The target is a SAM-dependent methyltransferase from a Marinimicrobia bacterium.

Target sequence: MTDKSLEVDNSLFWDNKYKKNEFSWDIGKPTPFFVNWSKSIKNKNSKNILIPGCGISSDVIFLAKSGFNVFACDFSDTAIKTLYFCNKQNNTDIKLIHQDFFNLNNQYNSFFDYILEYTFYCAINPSKRLLYVKNCNKLLKDSGMVIGIMLPIGDNTVASNPPFEVTLNELEDNFCSFFELEKLYPNNLSIQKRKGIEYIAEYKKINHNA

Starting antibody Fv, with heavy (HC) and light (LC) chains each numbered sequentially: VH: EVQLQQSGPVLVKPGASVKISCKASGYTSTDINMHWVRQSNGKSLEWIGRINTLLFKASYKHNFKDKASLTVDKSSSTAYMELHSLTSEDSAVYYCARLGRGYWGQGTTLTVSS VL: QAVVTQESALTTSPGETVTLTCRSSTGAVAELLQANWVQEKPDHLFTGLIAGDSIRIPGVPARFSGSLIGDKAALTITGAQTEDEAIYFCALLINGEYVFGGGTKLTVL

Here is the predicted structure of the unmutated complex.
């Protein structure tokens, strides 16, 4: 028996949380930073966006209505079913990927222009954070970007339950070989209850053709 | 291009302290951590610690916590390592590095001799 | 405390392909660890070769490549040159700390 397995690795753990309506991480509206970020992107209909661990996020619908090619990834049955109905109600064409983010089909290699991170990095098993970064690198086009709202930022020990703490040192350690850090600053558009614990981090995939 | 230029060789007596500098040029926004590494006479490389230049916070391998102090001066793009209470066991070549990016300083030879 | 293991020495000839390996005593290398390769030449000159398992550092010749093979990280030199005679260290990022192997002395005859 290995100590590196956690309940968060199991899709049933997350599916049960959705079935019990236990998703306090959801803010119930499009994330203000992603709303502002989306306004800066030209030719949205040619951009493929992956939202990993998307849950029932309002960002997925908002970005699809904004004109992006949105791919929503979650391994929870309940999350995917909920998004399916949201697609119908909103007349959107969100692509639903009912797969484990860590085992996505090879058709998605070098496919995405952007990966939008919010509340997923802190929810996965911390021992898989480097693998998360490696997977983001694999899934992005050359010059593709991770656009992340990283939380909860601190310098204390890892908690026993999600959200697991994130440190700026570990972000540098995990990302620096795979991405150029374009921007890193406190999120001034945080919702009130998350003020002071969120950082904006924008990472550009390093080009391997040198 | 990133270059890391270290201060020159140092010869000191046991019990002394020294401060080694590492000046970065060609700097990019991704150069947050500066790492320090040493190689003692024919031995493997040892990671000493890193300093986060955004937070001005250092973290150290356990056995170096009382030996090394890492600082940075952003205005001159220079990182510093101060080594305390030196003994002959501390004689080594010391390097600053951006380890995850593969950039290394040229090394600073430290000799501690009575 | 994790130990990183490399071959102590390897011999090759100009034009040959040679592969150096690196593994952790913790038993898991590939997906959960990050491998970095650095070359040491005479007078303690260190040059980074590979970061992030397989990412070639700018300016490094294309004959150097990094990969993961089973439970090991690997550095492959395709078409070795006489100037590739050096000591090659791997470093693994383990629990927020870099751990170096003992180095592989590559001889090119």
């Amino acid at each position: 028996m290995t100590d590196k397995s956690l309940e968060v690795d199991n899709s049933l753990f997350w599916d049960n949380k959705y079935k019990k309506n236990e998703f306090s991480w959801d803010i119930g509206k499009p994330t203000p930073f992603f709303v502002n970020w989306s306004k800066s992107i030209k030719n949205k209909n040619s951009k493929n966006i992956l939202i990993p661990g998307c849950g029932i996020s309002s960002d997925v619908i908002f970005l699809a209505k904004s004109g992006f090619n949105v791919f929503a990834c979650d391994f929870s049955d309940t999350a995917i079913k909920t998004l399916y109905f949201c697609n119908k109600q909103n007349n959107t064409d969100i692509k639903l990927i009912h797969q484990d983010f860590f085992n996505l089909n090879n058709q998605y290699n070098s496919f995405f222009d952007y990966i939008l991170e919010y509340t997923f990095y802190c929810a996965i098993n911390p021992s898989k954070r480097l693998l998360y970064v490696k997977n983001c690198n694999k899934l992005l086009k050359d010059s593709g970007m991770v656009i992340g709202i990283m939380l909860p930022i601190g310098d204390n020990t890892v908690a026993s339950n999600p959200p697991f703490e994130v440190t700026l040192n570990e972000l540098e350690d995990n990302f620096c070989s795979f991405f150029e850090l374009e921007k890193l600053y406190p999120n001034n558009l945080s919702i009130q209850k998350r003020k002071g614990i969120e950082y904006i981090a924008e990472y550009k995939k390093i080009n391997h053709n040198a | 291009e990133v270059q890391l230029q270290q201060s020159g060789p140092v010869l000191v007596k046991p019990g002394a302290s020294v401060k080694i500098s590492c000046k970065a040029s060609g700097y990019t926004s991704t150069d947050i951590n500066m790492h320090w590494v040493r190689q003692s006479n024919g031995k493997s490389l040892e990671w000493i610690g890193r300093i986060n230049t955004l937070l001005f916070k250092a973290s150290y391998k356990h056995n170096f916590k009382d030996k090394a102090s890492l600082t940075v001066d952003k205005s001159s793009s220079t990182a510093y390592m101060e080594l305390h209470s030196l003994t002959s066991e501390d004689s080594a070549v010391y390097y600053c590095a951006r380890l995850g990016r593969g950039y290394w300083g040229q090394g600073t030879t430290l000799t501690v001799s009575s | 405390q994790a130990v990183v293991t490399q071959e102590s020495a390897l011999t090759t000839s100009p034009g040959e392909t040679v592969t150096l390996t690196c593994r952790s005593s913790t038993g898991a290398v590939a997906e959960l660890l990050q491998a970095n390769w650095v070359q040491e030449k005479p007078d303690h000159l260190f040059t980074g070769l590979i970061a992030g398992d397989s990412i070639r550092i700018p300016g490094v010749p294309a004959r150097f490549s990094g990969s993961l093979i089973g439970d090991k990280a690997a550095l492959t030199i395709t078409g070795a040159q006489t100037e590739d005679e050096a000591i090659y260290f791997c470093a693994l990022l383990i629990n927020g700390e870099y751990v170096f192997g003992g180095g592989t002395k590559l001889t090119v005859l």

All structures and binding outcomes here are computer predictions rather than measurements, with designs judged by how a model scores their interface.

The first mutant combines LC Q34->D and LC L93->N. Q34, in CDR-L1, rests against target L130 and hydrogen bonds to target S177, while L93, in CDR-L3, lies against target D173. The mutant is far inferior by the score, and the starting design remains the running best. The model cannot place it with confidence. Both changes may hurt, since one puts a shorter, acidic side chain near an acidic helix and the other removes hydrophobic packing.

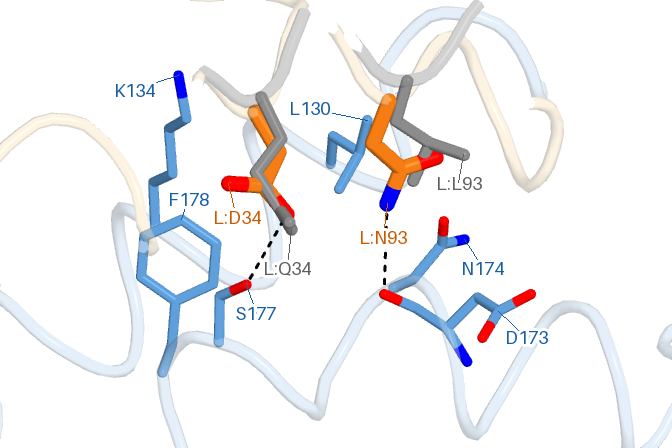
LC Q34->D and LC L93->N near target L130, D173 and S177, with old side chains gray, new ones orange and target residues blue. In every panel, a dashed line is a polar contact in that particular model; the text follows the consensus of the predictions, so the two can differ.

LC L33->G and LC N36->D both alter CDR-L1, where the backbone of L33 hydrogen bonds to target K134 and N36 grazes target S177. By the score, this pair is inferior to the running best. Both contacts survive, while HC N33 gains a hydrogen bond to target D173 and HC I32 loses its packing on target L181. These shifts do not clearly explain the result, though glycine may loosen the loop.

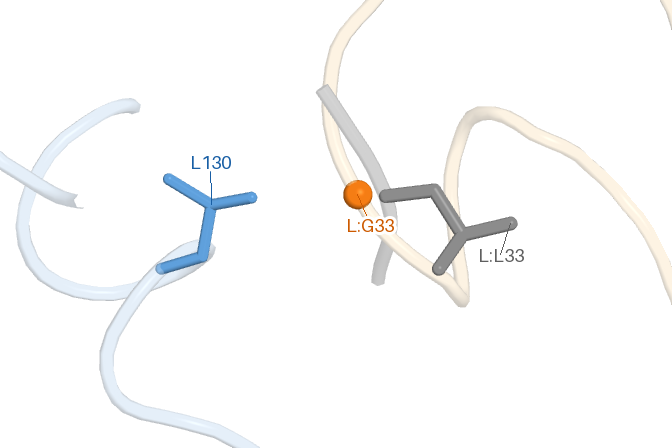
LC L33->G beside target L130.

Next come HC N33->Y and LC G96->Y. N33, in CDR-H1, sits against target E172, and G96, in CDR-L3, only brushes target D173. The score rates the mutant far inferior, and no reliable binding pose emerges. Two aromatic rings may be more than the space beside this target helix can hold.

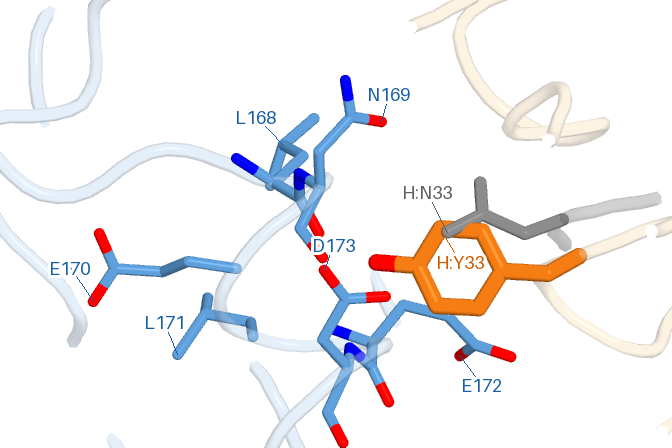
HC N33->Y laid onto the earlier design's pose, near target N169, E172 and D173.

LC L32->F enlarges a CDR-L1 residue that skims target S127 and L130, and LC D53->T replaces the CDR-L2 partner in a salt bridge with target K134. The result is inferior by the score. Its placement is uncertain, so crowding by the ring and loss of the charge pair remain untested explanations.

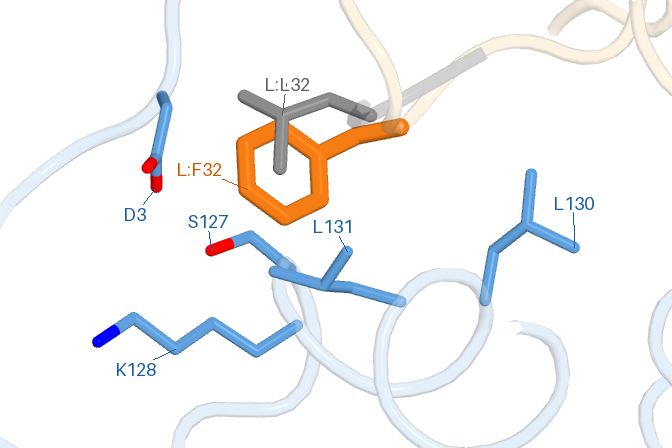
LC L32->F near target S127, L130 and L131.

Another mutant joins HC R101->L with LC L33->K. R101, in CDR-H3, hydrogen bonds to the backbone of target C176 and F179 and forms a salt bridge with target E180; LC L33 binds target K134 through its backbone. This one is far inferior by the score and has no dependable pose. Leucine cannot supply any of the arginine side chain's polar bonds, and the new lysine may also repel target K134.

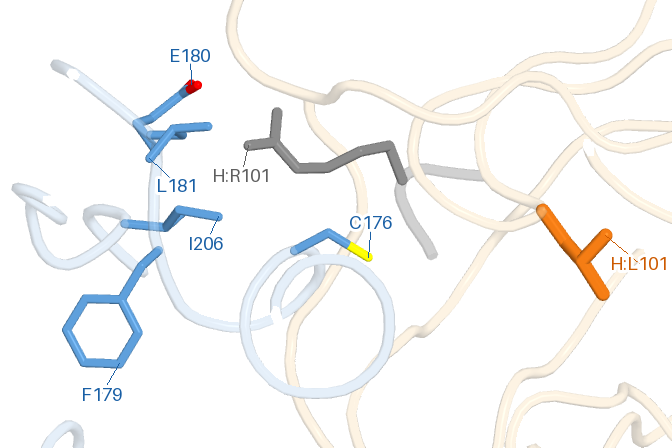
HC R101->L laid onto the earlier design's pose, near target C176, F179 and E180.

HC S29->A trims a CDR-H1 residue in faint contact with target L181 and E182, while LC L93->F replaces the leucine against target D173. By the score, the mutant is far inferior, and the model again fails to settle on a pose. Since S29 touches so little, the phenylalanine is the likelier cause, perhaps because its rigid ring fits poorly against the helix.

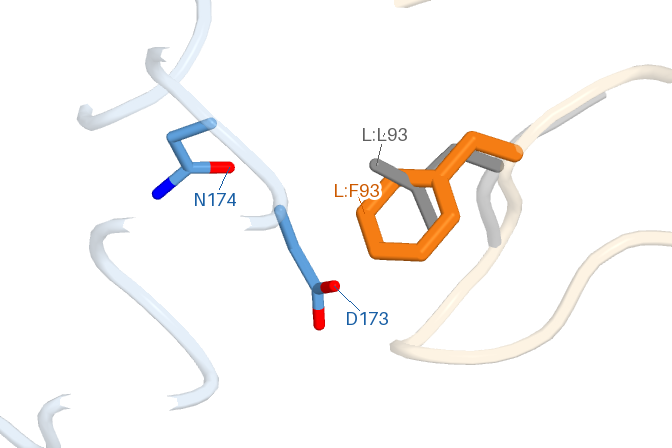
LC L93->F beside target D173 and N174.

In CDR-L2, LC S54->D changes a residue with no consistent target contact, and LC I55->V shortens one that packs against target F178 and H208. The pair proves inferior by the score. Valine keeps both contacts and aspartate just reaches target F178, but HC R101 loses its hydrogen bond to the backbone of target F179. A smaller hydrophobe and a charge beside an aromatic ring may seat the antibody less well.

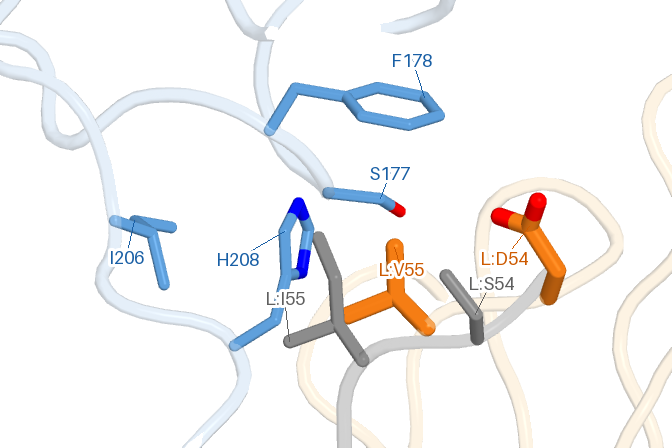
LC I55->V and LC S54->D near target F178, I206 and H208.

HC R50->K is paired with LC G52->K. R50, in CDR-H2, makes a salt bridge with target D173, and G52, in CDR-L2, lightly touches target S177 and F178. The score puts this mutant down as far inferior, and its pose is unreliable. Lysine retains the charge at HC 50 but lacks arginine's reach and flat bonding group, while at LC 52 there may be no room for a long side chain.

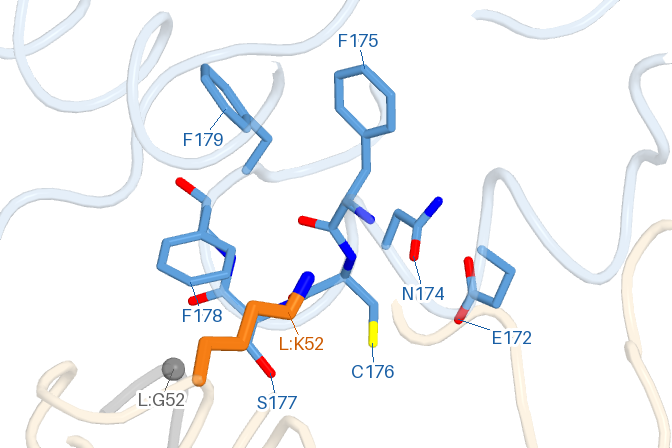
LC G52->K laid onto the earlier design's pose, near target C176, S177 and F178.

LC D53->S removes the acid paired with target K134, and LC G96->N adds a side chain where glycine grazes target D173. The outcome is far inferior by the score, with no trustworthy pose. Both mutants that replace G96 fall steeply, which suggests that CDR-L3 needs glycine's small size or backbone freedom, although neither tests it alone.

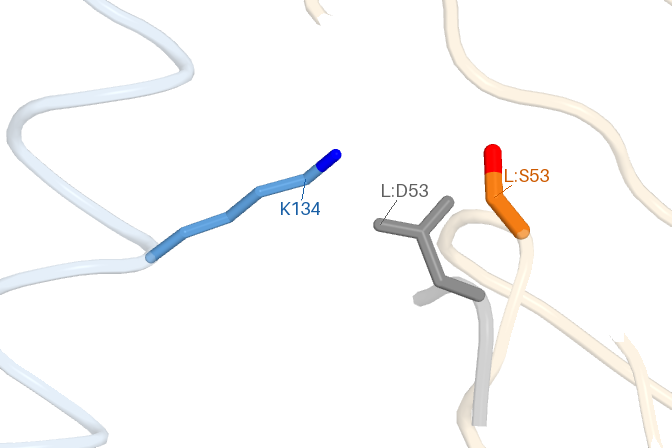
LC D53->S beside target K134.

The following mutant carries LC D53->T and LC I55->T, altering the salt bridge to target K134 and the packing against target F178 and H208. It is inferior by the score. T53 makes no lasting contact, T55 keeps only target H208, and the backbone of HC G100 loses its hydrogen bond to target S177. Threonine is probably too small and polar to cover the F178 ring as isoleucine does.

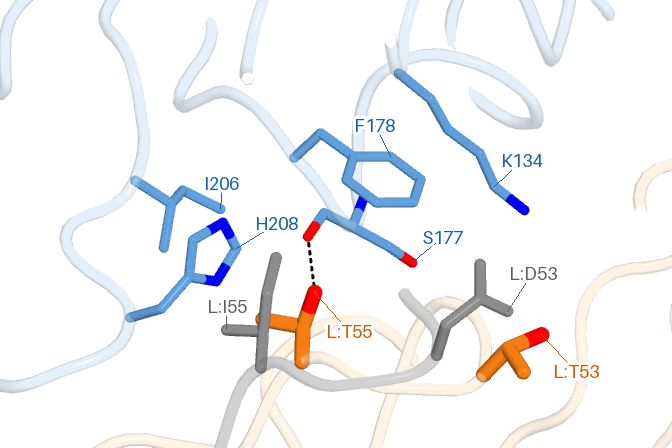
LC I55->T and LC D53->T near target K134, F178 and H208.

HC S29->F comes with HC R101->K. S29 skims target L181 and E182, while R101 bonds to target E180 and the backbone of target C176 and F179. This mutant is superior by the score and becomes the running best, so both changes carry forward. K101 preserves all of those bonds and adds packing on target C176, whereas F29 has no stable target contact. HC N33 gains hydrogen bonds to target D173 and the backbone of target N169, and HC H35 gains one to target D173, though HC I32 leaves target E172 and L181. Lysine may fit the end of the helix more snugly, or phenylalanine may reshape CDR-H1; the two cannot be separated.

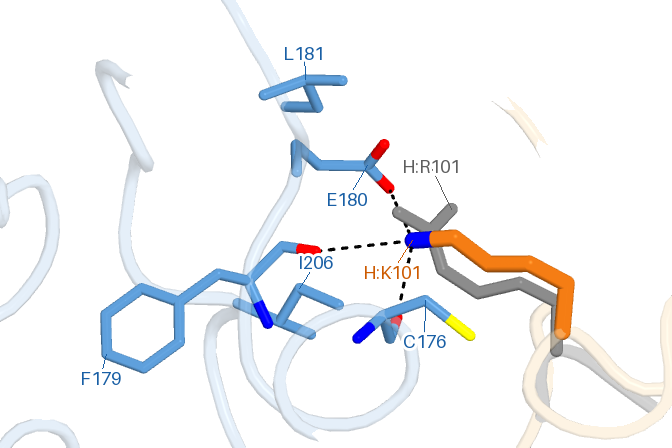
HC R101->K near target C176, F179 and E180.

On this background, LC L33->I and LC D53->T change both residues that bond to target K134, one through its backbone and one through its charge. The mutant is level with the running best by the score and is not kept. I33 only brushes target L130 and K134, and T53 has no regular partner. HC N33 rearranges its hydrogen bonds toward target N169 and E172, and both it and HC H35 release target D173. The K134 bonds appear dispensable here, so their loss alone is a doubtful explanation for the earlier declines.

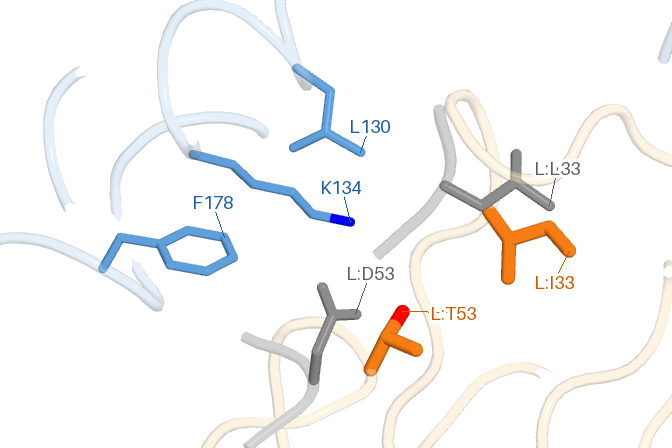
LC L33->I and LC D53->T near target L130, K134 and F178.

HC D31->S and HC N33->L both fall in CDR-H1. D31 lies against target L181 and L184, and N33 packs on target E172 while hydrogen bonding to target D173 and the backbone of target N169. By the score the mutant is superior, and it takes over as the running best. S31 hydrogen bonds to target E172, and L33 keeps the packing there. Between them, HC I32 now packs against target L168 and E172 and adds a backbone hydrogen bond to E172. The hydrogen bonds of N33 and HC H35 disappear, as does the packing of HC R50 on target N169 and D173. Removing an acid from beside two leucines and a glutamate plausibly lets the loop settle closer, with L33 offering nonpolar surface without tyrosine's bulk. Neither change can take sole credit.

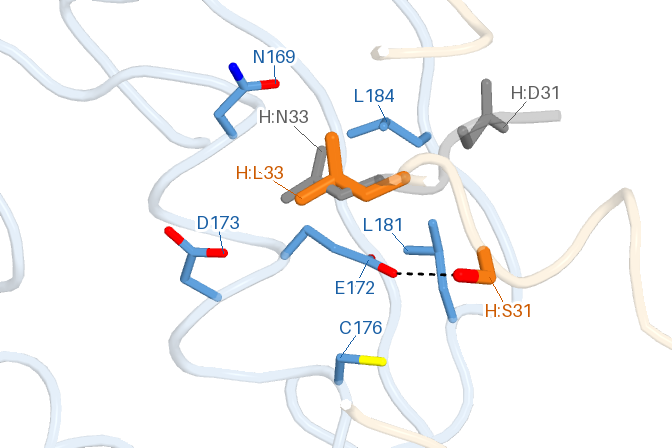
HC N33->L and HC D31->S near target N169, E172, D173, L181 and L184.

HC L54->P replaces a CDR-H2 residue resting on target L184, and HC G100->R replaces a CDR-H3 glycine whose backbone hydrogen bonds to target S177. The score finds the mutant inferior. P54 still meets target L184, and R100 forms a salt bridge with target D173, hydrogen bonds to its backbone and to target S177, and packs on target C176. However, the pose shifts. Despite new contacts with target N169 and N174, HC S31 and I32 lose their hydrogen bonds to target E172, and I32 leaves target L168. The arginine's bonds may come at the expense of the CDR-H1 fit, and proline could contribute to the shift.

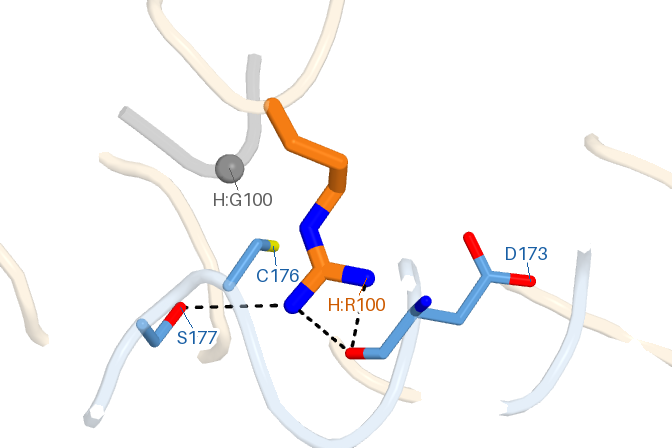
HC G100->R near target D173, C176 and S177.

LC I57->P alters a CDR-L2 residue with no persistent target contact, and LC N95->D a CDR-L3 residue that grazes target M1. The score shows essentially no difference, so the running best stands. Neither new residue engages the target consistently. HC contacts reshuffle, with R98 gaining a salt bridge to target E172 as S31 loses its hydrogen bond there. Both LC positions seem peripheral to the interface.

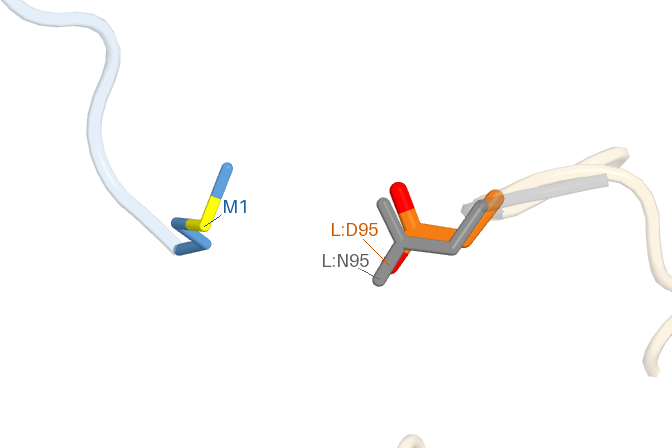
LC N95->D beside target M1.

HC L54->M changes the residue against target L184, while HC K101->Y replaces the lysine that bonds to target E180 and the backbone of target C176 and F179, and packs on C176. This mutant is far inferior by the score. M54 retains its contact, and HC L33 gains packing on target N169, but Y101 merely lies against target E172 and C176, with all the lysine's polar bonds gone. Together with the leucine mutant, this suggests that the site needs a positive hydrogen bond donor.

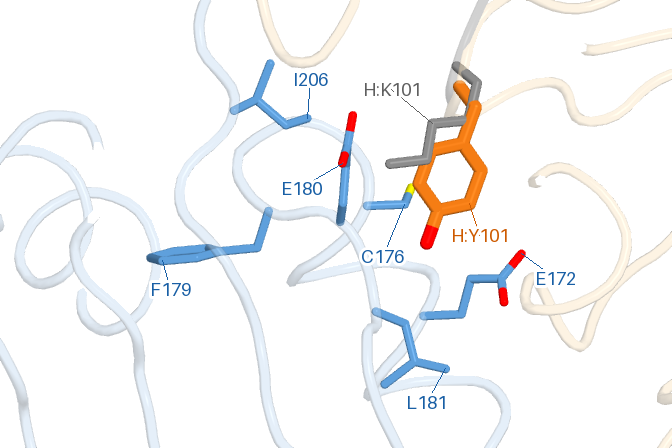
HC K101->Y near target E172, C176, F179 and E180.

HC R50->Y and LC Q34->Y introduce two tyrosines. R50 forms the salt bridge with target D173; in the running best, Q34 packs against target L130 and F178 and hydrogen bonds to target S177 and the backbone of target D173. By the score, the combination is far inferior, and no convincing pose is found. Tyrosine cannot replace the charge pair and is probably too bulky for the glutamine's niche.

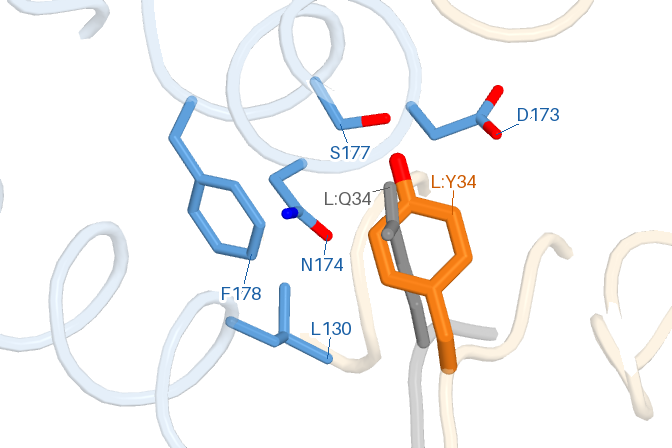
LC Q34->Y laid onto the earlier design's pose, near target L130, D173, S177 and F178.

The best design overall carries HC S29->F, D31->S, N33->L and R101->K, with the LC unchanged. It is far superior to the starting design by the score, and its interface is modelled with confidence.

Its sequence: VH: EVQLQQSGPVLVKPGASVKISCKASGYTFTSILMHWVRQSNGKSLEWIGRINTLLFKASYKHNFKDKASLTVDKSSSTAYMELHSLTSEDSAVYYCARLGKGYWGQGTTLTVSS VL: QAVVTQESALTTSPGETVTLTCRSSTGAVAELLQANWVQEKPDHLFTGLIAGDSIRIPGVPARFSGSLIGDKAALTITGAQTEDEAIYFCALLINGEYVFGGGTKLTVL

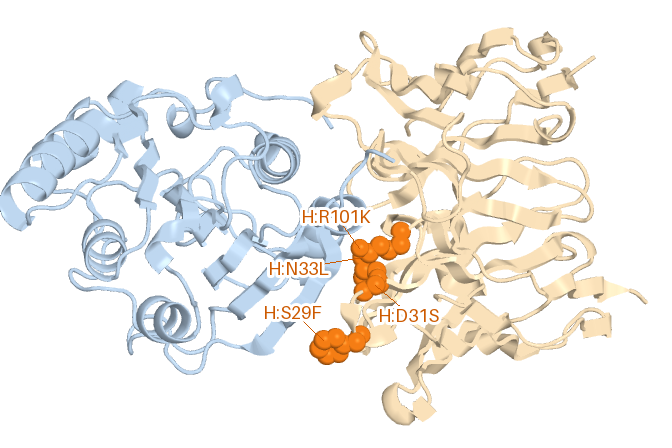
The whole final complex, with the target pale blue, the binder pale orange and side chains that differ from the start as orange spheres.

The predictions favor a binder that grips the target's helical stretch from L168 to F178 and the strand after it. The clearest preference is for a positive side chain at HC 101, lysine in the best design, to reach target E180 and the backbone of target C176 and F179. Around target E172, they favor a small, neutral hydrogen bonder at HC 31 and aliphatic residues at HC 32 and 33. Target D173 is best served by HC R50 and LC L93, and target S177 by LC Q34 and the backbone of HC G100. Hydrophobic HC L54, HC L55 and LC I55 cover target L184, L168 and H208, respectively. HC N52 and K57 bond to target N169 and D155, but their importance is untested. The salt bridge from LC D53 to target K134 looks optional.

The predictions disfavor uncharged residues at HC 101, aromatic rings at HC 33, HC 50, LC 34 and LC 93, smaller residues at LC 55, and side chains in place of LC G52, LC G96 or HC G100. Every mutant carries two changes, so these preferences are inferences, firmest where different substitutions at one position agree.